An exposed leucine on one helix of the target, a DUF2007 domain-containing protein from Cyanobacteriota, is the landmark of this site. The starting design, a 94-residue minibinder, covers it with valine and tryptophan side chains, amid a mix of aromatic and charged target residues. The structures here are all predicted, and every statement about binding is inferred from them, with nothing measured.

Target sequence: MSERVYYNPRMPLAVYRELAAHLQLLDGVSVRLLPQTCSHFDYGLSQIAGIAVAVPPTLDRDAQARCEEILEHYGLQHGGWQC

Starting binder: SLREELDNAFEKKDYKAIEEGVKRFEELAKKSPEEALKAAVRFLFFANIVMKSSKKDREEMAEILKKVLEILEKNLPNNPKTKAWKEVLEKILQ

In silico complex, binder last:
Amino acid sequence: MSERVYYNPRMPLAVYRELAAHLQLLDGVSVRLLPQTCSHFDYGLSQIAGIAVAVPPTLDRDAQARCEEILEHYGLQHGGWQC
Amino acid sequence: SLREELDNAFEKKDYKAIEEGVKRFEELAKKSPEEALKAAVRFLFFANIVMKSSKKDREEMAEILKKVLEILEKNLPNNPKTKAWKEVLEKILQ
Repeated sequence: MSERVYYNPRMPLAVYRELAAHLQLLDGVSVRLLPQTCSHFDYGLSQIAGIAVAVPPTLDRDAQARCEEILEHYGLQHGGWQC
Repeated sequence: SLREELDNAFEKKDYKAIEEGVKRFEELAKKSPEEALKAAVRFLFFANIVMKSSKKDREEMAEILKKVLEILEKNLPNNPKTKAWKEVLEKILQ
């Protein structure tokens, strides 16, 4: 199981929920939303700081490519992924 | 393949070709549930992209995705991915 973390502290909660639901349609892909841990309130910060995406080692190349395409699409619409 | 034909049709916004893809998707759903579910995810991915182009494209894609949902519900009613797919559609249309 390989896990990568994608950060965007300003992507809205509703968008993170949509992204998570979309990724989980891919067999074996699991996700975990990472809560915002900033101690300072910023009106532009989301309740969610990022998403951890776990991909099983048996996921075929096509499903890996789809996972990457979905993540890229959502990232580009919200300023990109950090890291 | 259906996937390649769908990719080309969505890239060109060829709604006649997309409708033909839905007919072939229905045939696929009857014969190969696993492949049908993969194709259904492809429909959602492209719908997200195309719907941002215009109000007309949003309306056209919403109608296409409704047909895909009907096919999934008819042919794969007990598959948990049918419900998951429907939930993603609801979020996209919200």

That leucine is target L25, and it meets V41 from binder helix 3 and W85 and V88 from binder helix 5. Helix 3 continues across target E69, I70, H73 and Y74. Each variant is built on the current lead and compared with it, beginning with the starting design.

V41->F, in helix 3, is predicted to destabilize the complex. The valine rests against target L25, whereas the phenylalanine variant has no reliably modelled binding mode. The ring may be too bulky for the space, though there are no new contacts to confirm it.

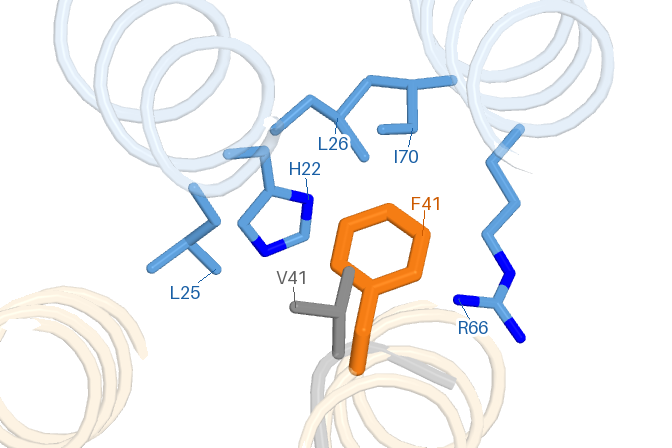
V41->F near target H22, L25, L26, R66 and I70, with the old side chain in gray, the new one in orange and target residues in blue. Dashes in these pictures mark polar contacts in a single prediction; the text goes by what most predictions agree on, which may be fewer bonds.

With D7->R, in helix 1, predicted binding is greatly improved. The aspartate has no steady partner, while the arginine forms a salt bridge with target E69. Binder R3 also pairs with E69, binder L44 and F45 gain packing against target H22, and binder R42 loses its E69 bridge and its packing on target R66. A long positive side chain probably suits the nearby glutamate better than a short negative one. This becomes the current lead.

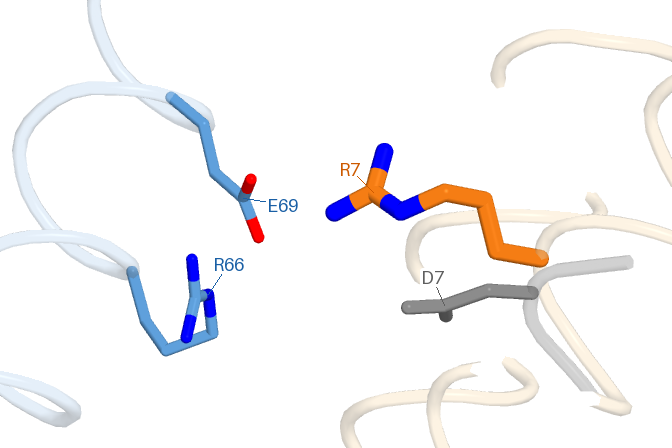
D7->R beside target R66 and E69.

K91->H, in helix 5, reduces predicted binding. The lysine lies along target R17, E18 and A21. Histidine keeps R17 and E18 but loses A21, which suggests that a compact ring cannot follow this surface as a flexible chain does.

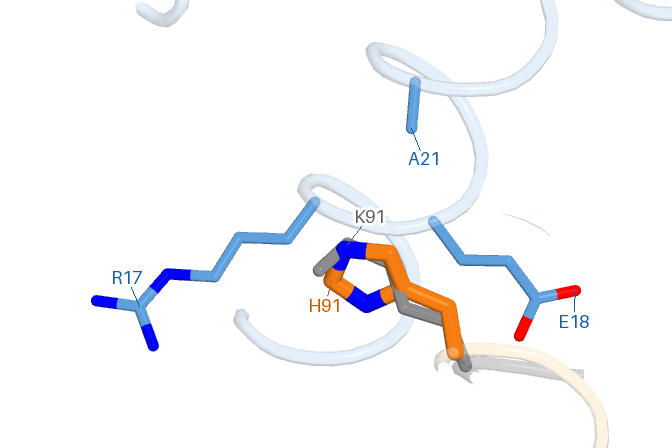
K91->H with target R17, E18 and A21.

N48->E, in helix 3, is predicted to destabilize the complex severely. The asparagine hydrogen-bonds to target Y74, and with glutamate the binder cannot be placed with confidence. One plausible cause is the cost of bringing a negative charge into an aromatic patch near target E18.

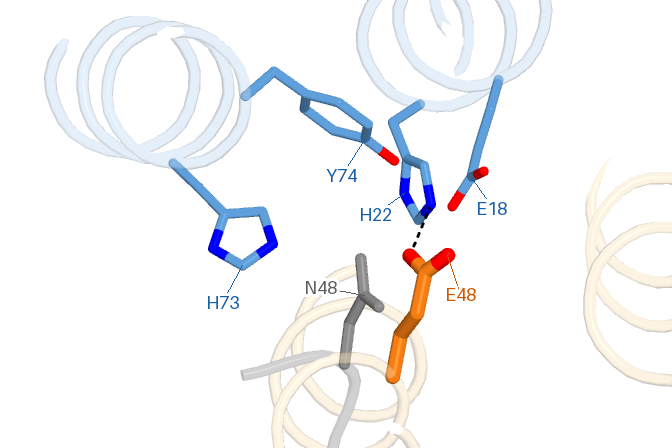
N48->E among target E18, H22, H73 and Y74.

Predicted binding falls sharply with K91->N. The lysine's packing along target R17, E18 and A21 shrinks to a glancing touch on E18. Asparagine seems too short, and it lacks the run of methylene groups that lets lysine act as a packing residue.

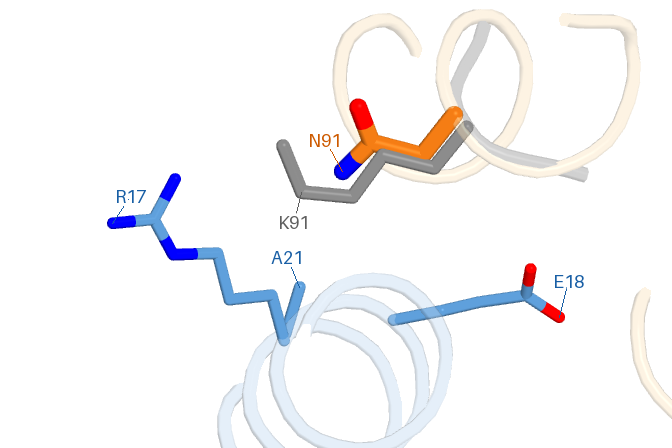
K91->N alongside target R17, E18 and A21.

For K38->E, in helix 3, predicted binding is much reduced. The lysine has no persistent contact in the current lead, and the variant gives no trustworthy pose, so the contacts leave this unexplained. The lysine does pair with target D60 in the starting design, making repulsion from that acidic loop a reasonable guess.

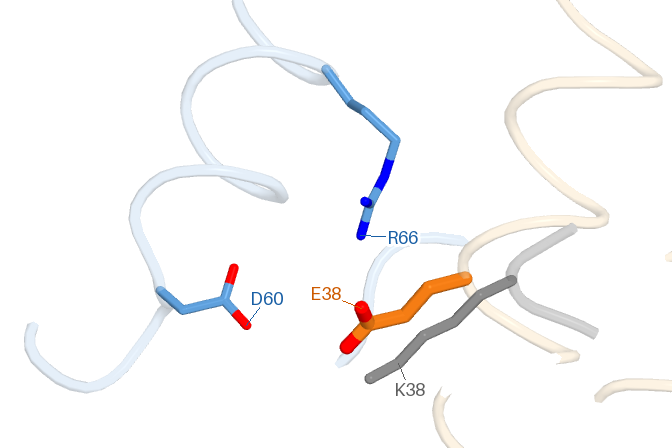
K38->E near target D60 and R66.

I49->F, in helix 3, is predicted to strongly destabilize the complex. Isoleucine sits against target H73, while the placement of the phenylalanine variant is uncertain. An aromatic ring can stack on histidine in principle, but there may be no room for that here.

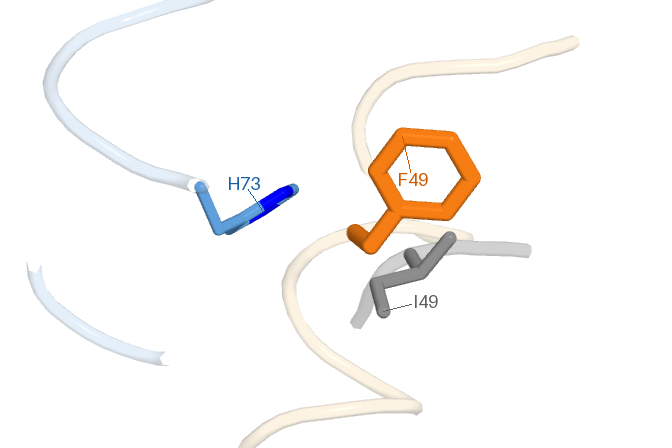
I49->F by target H73, with the variant laid onto the earlier design's pose.

K91->W brings a large drop in predicted binding. Tryptophan packs against target A14, R17 and E18 and hydrogen-bonds to E18 and the A14 backbone, so the contacts alone hardly explain the loss. It does give up target A21, as histidine and asparagine do, which may mean that the lysine's path along the helix matters more than added interactions.

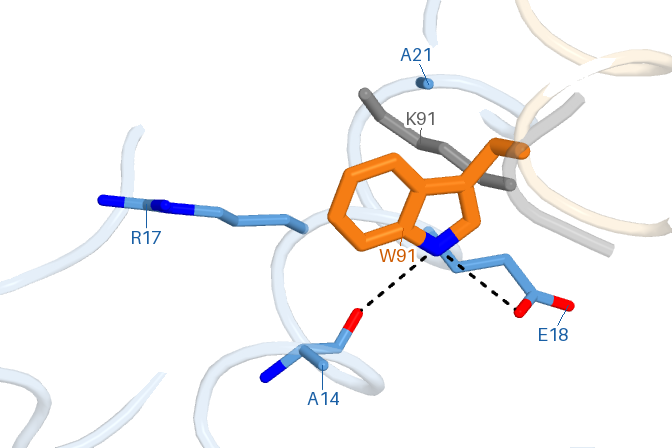
K91->W with target A14, R17, E18 and A21.

N48->L is predicted to stabilize the complex. The hydrogen bond to target Y74 gives way to packing against both H73 and Y74, and those rings apparently prefer a medium-sized nonpolar neighbor. Elsewhere, binder R3 switches from target E69 to D62, and binder E34 is no longer close to the like charge of target D27. The current lead is now D7->R/N48->L.

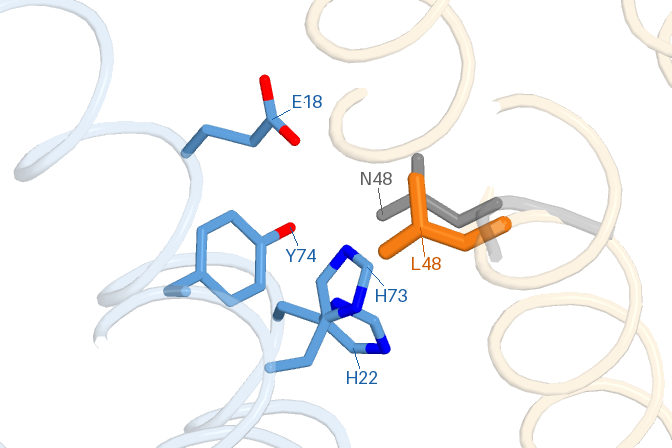
N48->L among target E18, H22, H73 and Y74.

With I92->R, in helix 5, predicted binding is greatly reduced. Isoleucine packs against target E18, so arginine might look like a natural salt-bridge partner, yet no dependable pose emerges. The position may need a compact hydrophobic group more than a complementary charge.

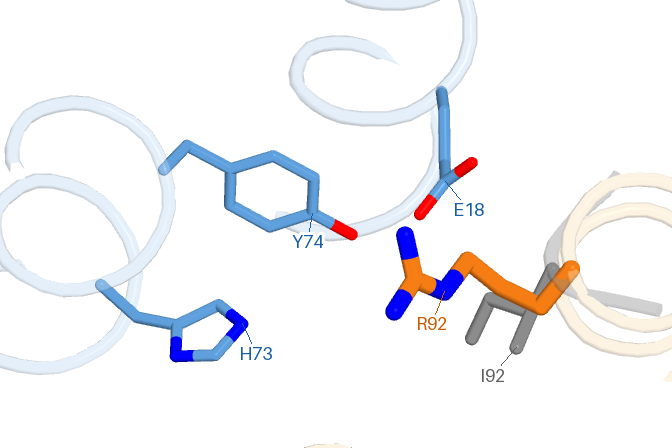
I92->R near target E18, H73 and Y74, with the variant superimposed on the earlier design's pose.

L48->Y is predicted to destabilize the complex considerably. Tyrosine leaves target H73 and Y74 to pack against E18 and H22, with a hydrogen bond to E18. Binder W85 also loses target L25, and binder V88 loses target H22. The larger ring appears to fit only by disturbing helix 5.

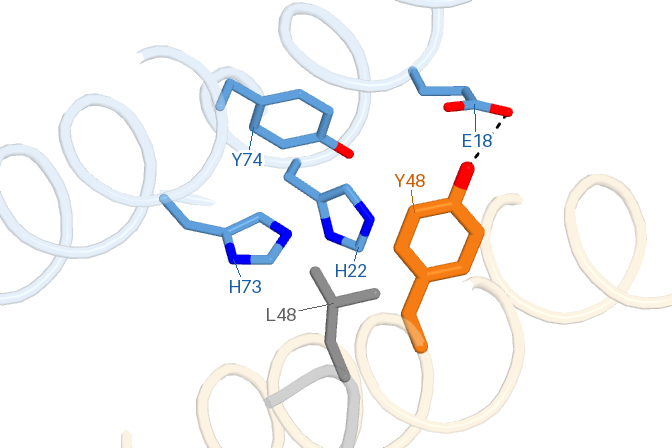
L48->Y with target E18, H22, H73 and Y74.

F45->N, in helix 3, cuts predicted binding heavily. In the current lead, phenylalanine spans target R66, E69, I70 and H73. Asparagine keeps the I70 packing and hydrogen-bonds to E69, while binder R42 settles against target R66. These gains presumably cannot replace the ring's broad nonpolar surface.

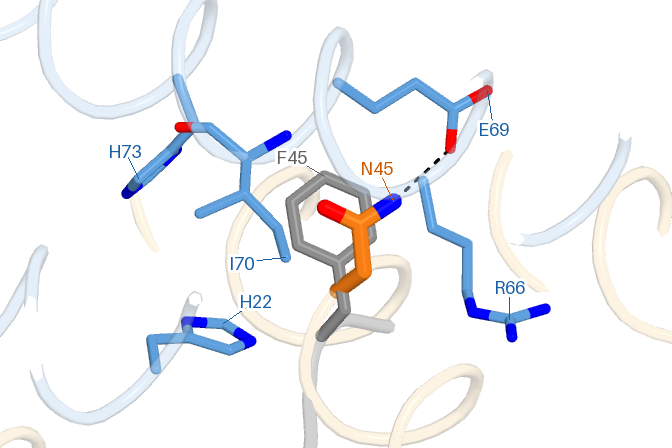
F45->N amid target H22, R66, E69, I70 and H73.

Predicted binding is far lower with L48->D. Aspartate trades the packing on target H73 and Y74 for packing and a hydrogen bond at H22, and it sits near the negative charge of target E18. Neighboring contacts rearrange, including a new salt bridge from binder K52 to E18. Together with the glutamate result, this suggests that acids suit position 48 poorly.

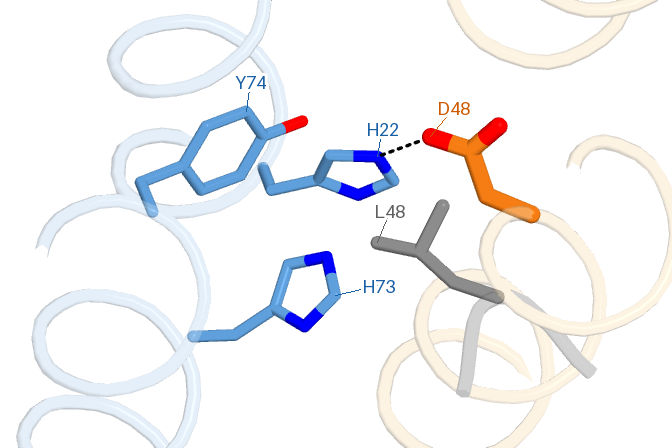
L48->D beside target H22, H73 and Y74.

F45->W is predicted to destabilize the complex substantially. Tryptophan covers target R66, E69, I70 and H73 just as phenylalanine does, and adds a hydrogen bond to E69, so the contacts do not account for the result. With both a smaller and a larger replacement faring badly, a close match of shape and polarity may be required.

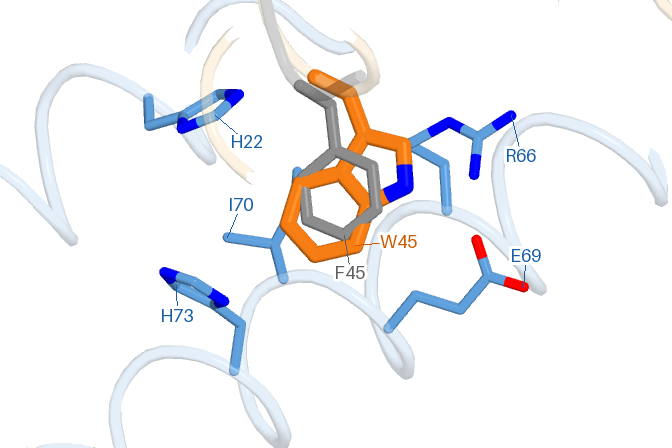
F45->W amid target H22, R66, E69, I70 and H73.

R3->D, in helix 1, improves predicted binding. The arginine's salt bridge to target D62 disappears and aspartate makes no lasting contact, so the benefit is probably indirect. Binder R42 leaves target D62 to pack against R66 and pair with E69, while binder F45 loses target H73. Removing a positive charge from this arginine-rich region may let R42 sit more comfortably. The edit joins the current lead.

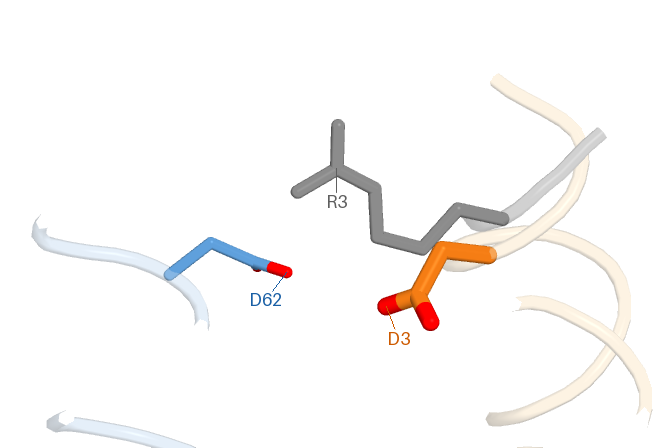
R3->D with target D62.

I92->K is predicted to destabilize the complex greatly. Lysine retains the packing on target E18 and adds a salt bridge to it, but binder L48 comes away from target H73 and Y74, and binder K91 from target A21. The ion pair seems a poor exchange for that packing, consistent with the arginine result here.

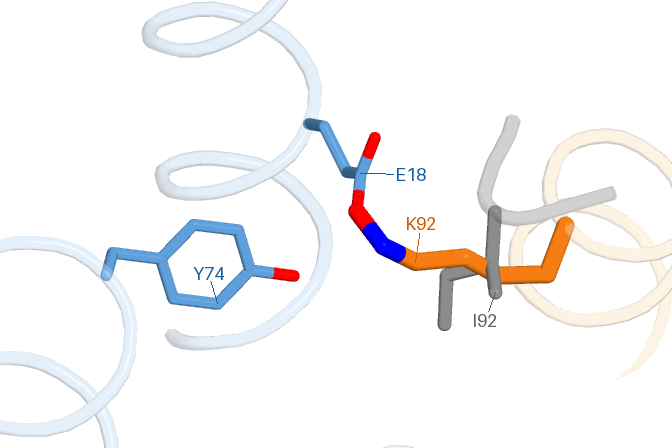
I92->K next to target E18 and Y74.

Predicted binding is essentially unchanged by I49->L. Isoleucine only grazes target H73 in the current lead, and leucine packs against it more fully without a clear benefit. The position seems to tolerate an aliphatic swap of equal size, unlike the bulkier phenylalanine. The current lead keeps I49.

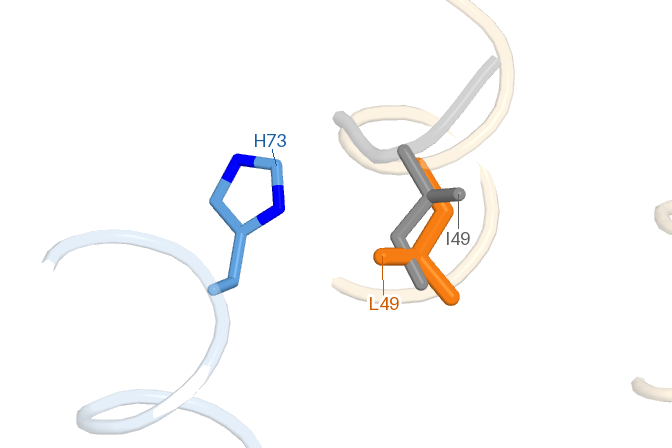
I49->L beside target H73.

L44->F, in helix 3, lowers predicted binding by a wide margin. Leucine contacts target H22, whereas phenylalanine meets L25. Binder F45 picks up target H22 and H73, and binder I49 gains H73, but binder L48 loses H73 and Y74. The extra bulk probably shifts how the helix sits.

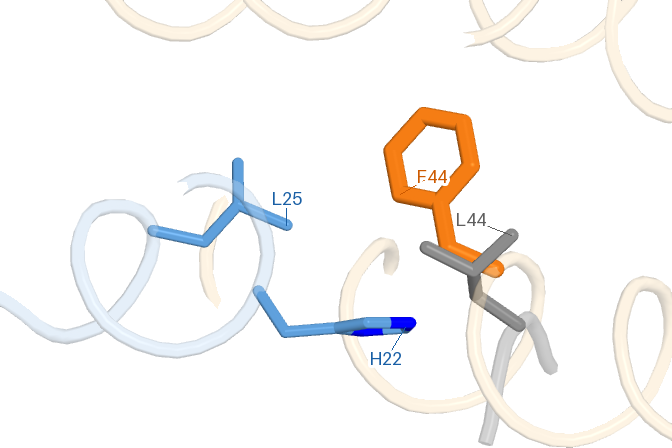
L44->F with target H22 and L25.

K38->R leaves predicted binding about the same. Lysine just brushes target D27 and D60, and arginine forms a salt bridge with D27. Such a bridge at the rim may be worth little because water competes for both charges. K38 stays.

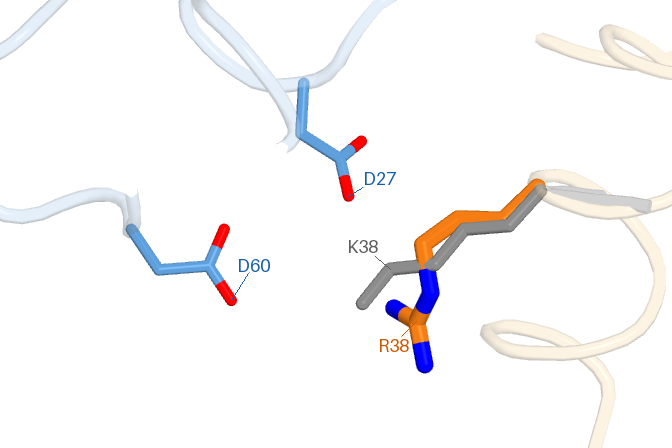
K38->R near target D27 and D60.

The best design overall is R3->D/D7->R/N48->L, with a confidently modelled interface and predicted binding much improved over the start.

Final binder: SLDEELRNAFEKKDYKAIEEGVKRFEELAKKSPEEALKAAVRFLFFALIVMKSSKKDREEMAEILKKVLEILEKNLPNNPKTKAWKEVLEKILQ

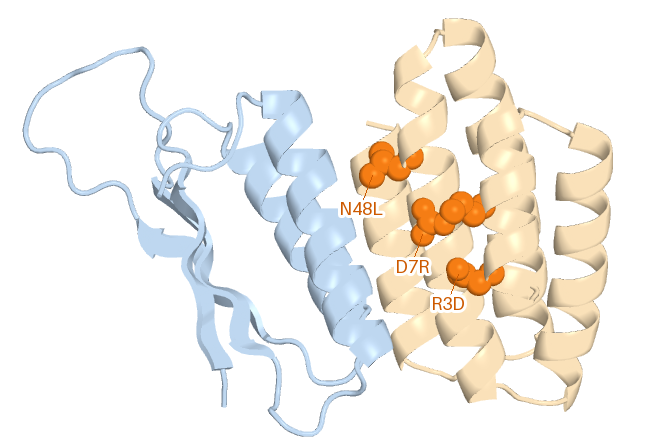
The whole final complex, with the target in pale blue, the binder in pale orange and the side chains from R3->D/D7->R/N48->L as orange spheres.

Against this target, the predictions favor a closely fitted nonpolar face on binder helix 3: a small valine at 41 for target L25, leucine at 44 for H22, phenylalanine at 45 for E69 and I70, and leucine at 48 for H73 and Y74. Either isoleucine or leucine serves at 49. On helix 5, they favor a long, flexible lysine at 91 along target E18 and A21, and a hydrophobic isoleucine at 92 against E18. Binder W85 and V88 complete the cover over target L25, although no variant tests them.

Around that core, the preferred charge depends on the position. The models favor arginine at binder position 7 to reach target E69, aspartate over arginine at 3, and either lysine or arginine at 38 near the acidic loops. They disfavor larger aromatic rings at 41, 44, 45, 48, 49 and 91, acids at 38 and 48, positive charges at 92, and a short polar side chain at 45 or 91. An added hydrogen bond or salt bridge is not enough on its own, particularly when it comes at the expense of the packing on target H73 and Y74.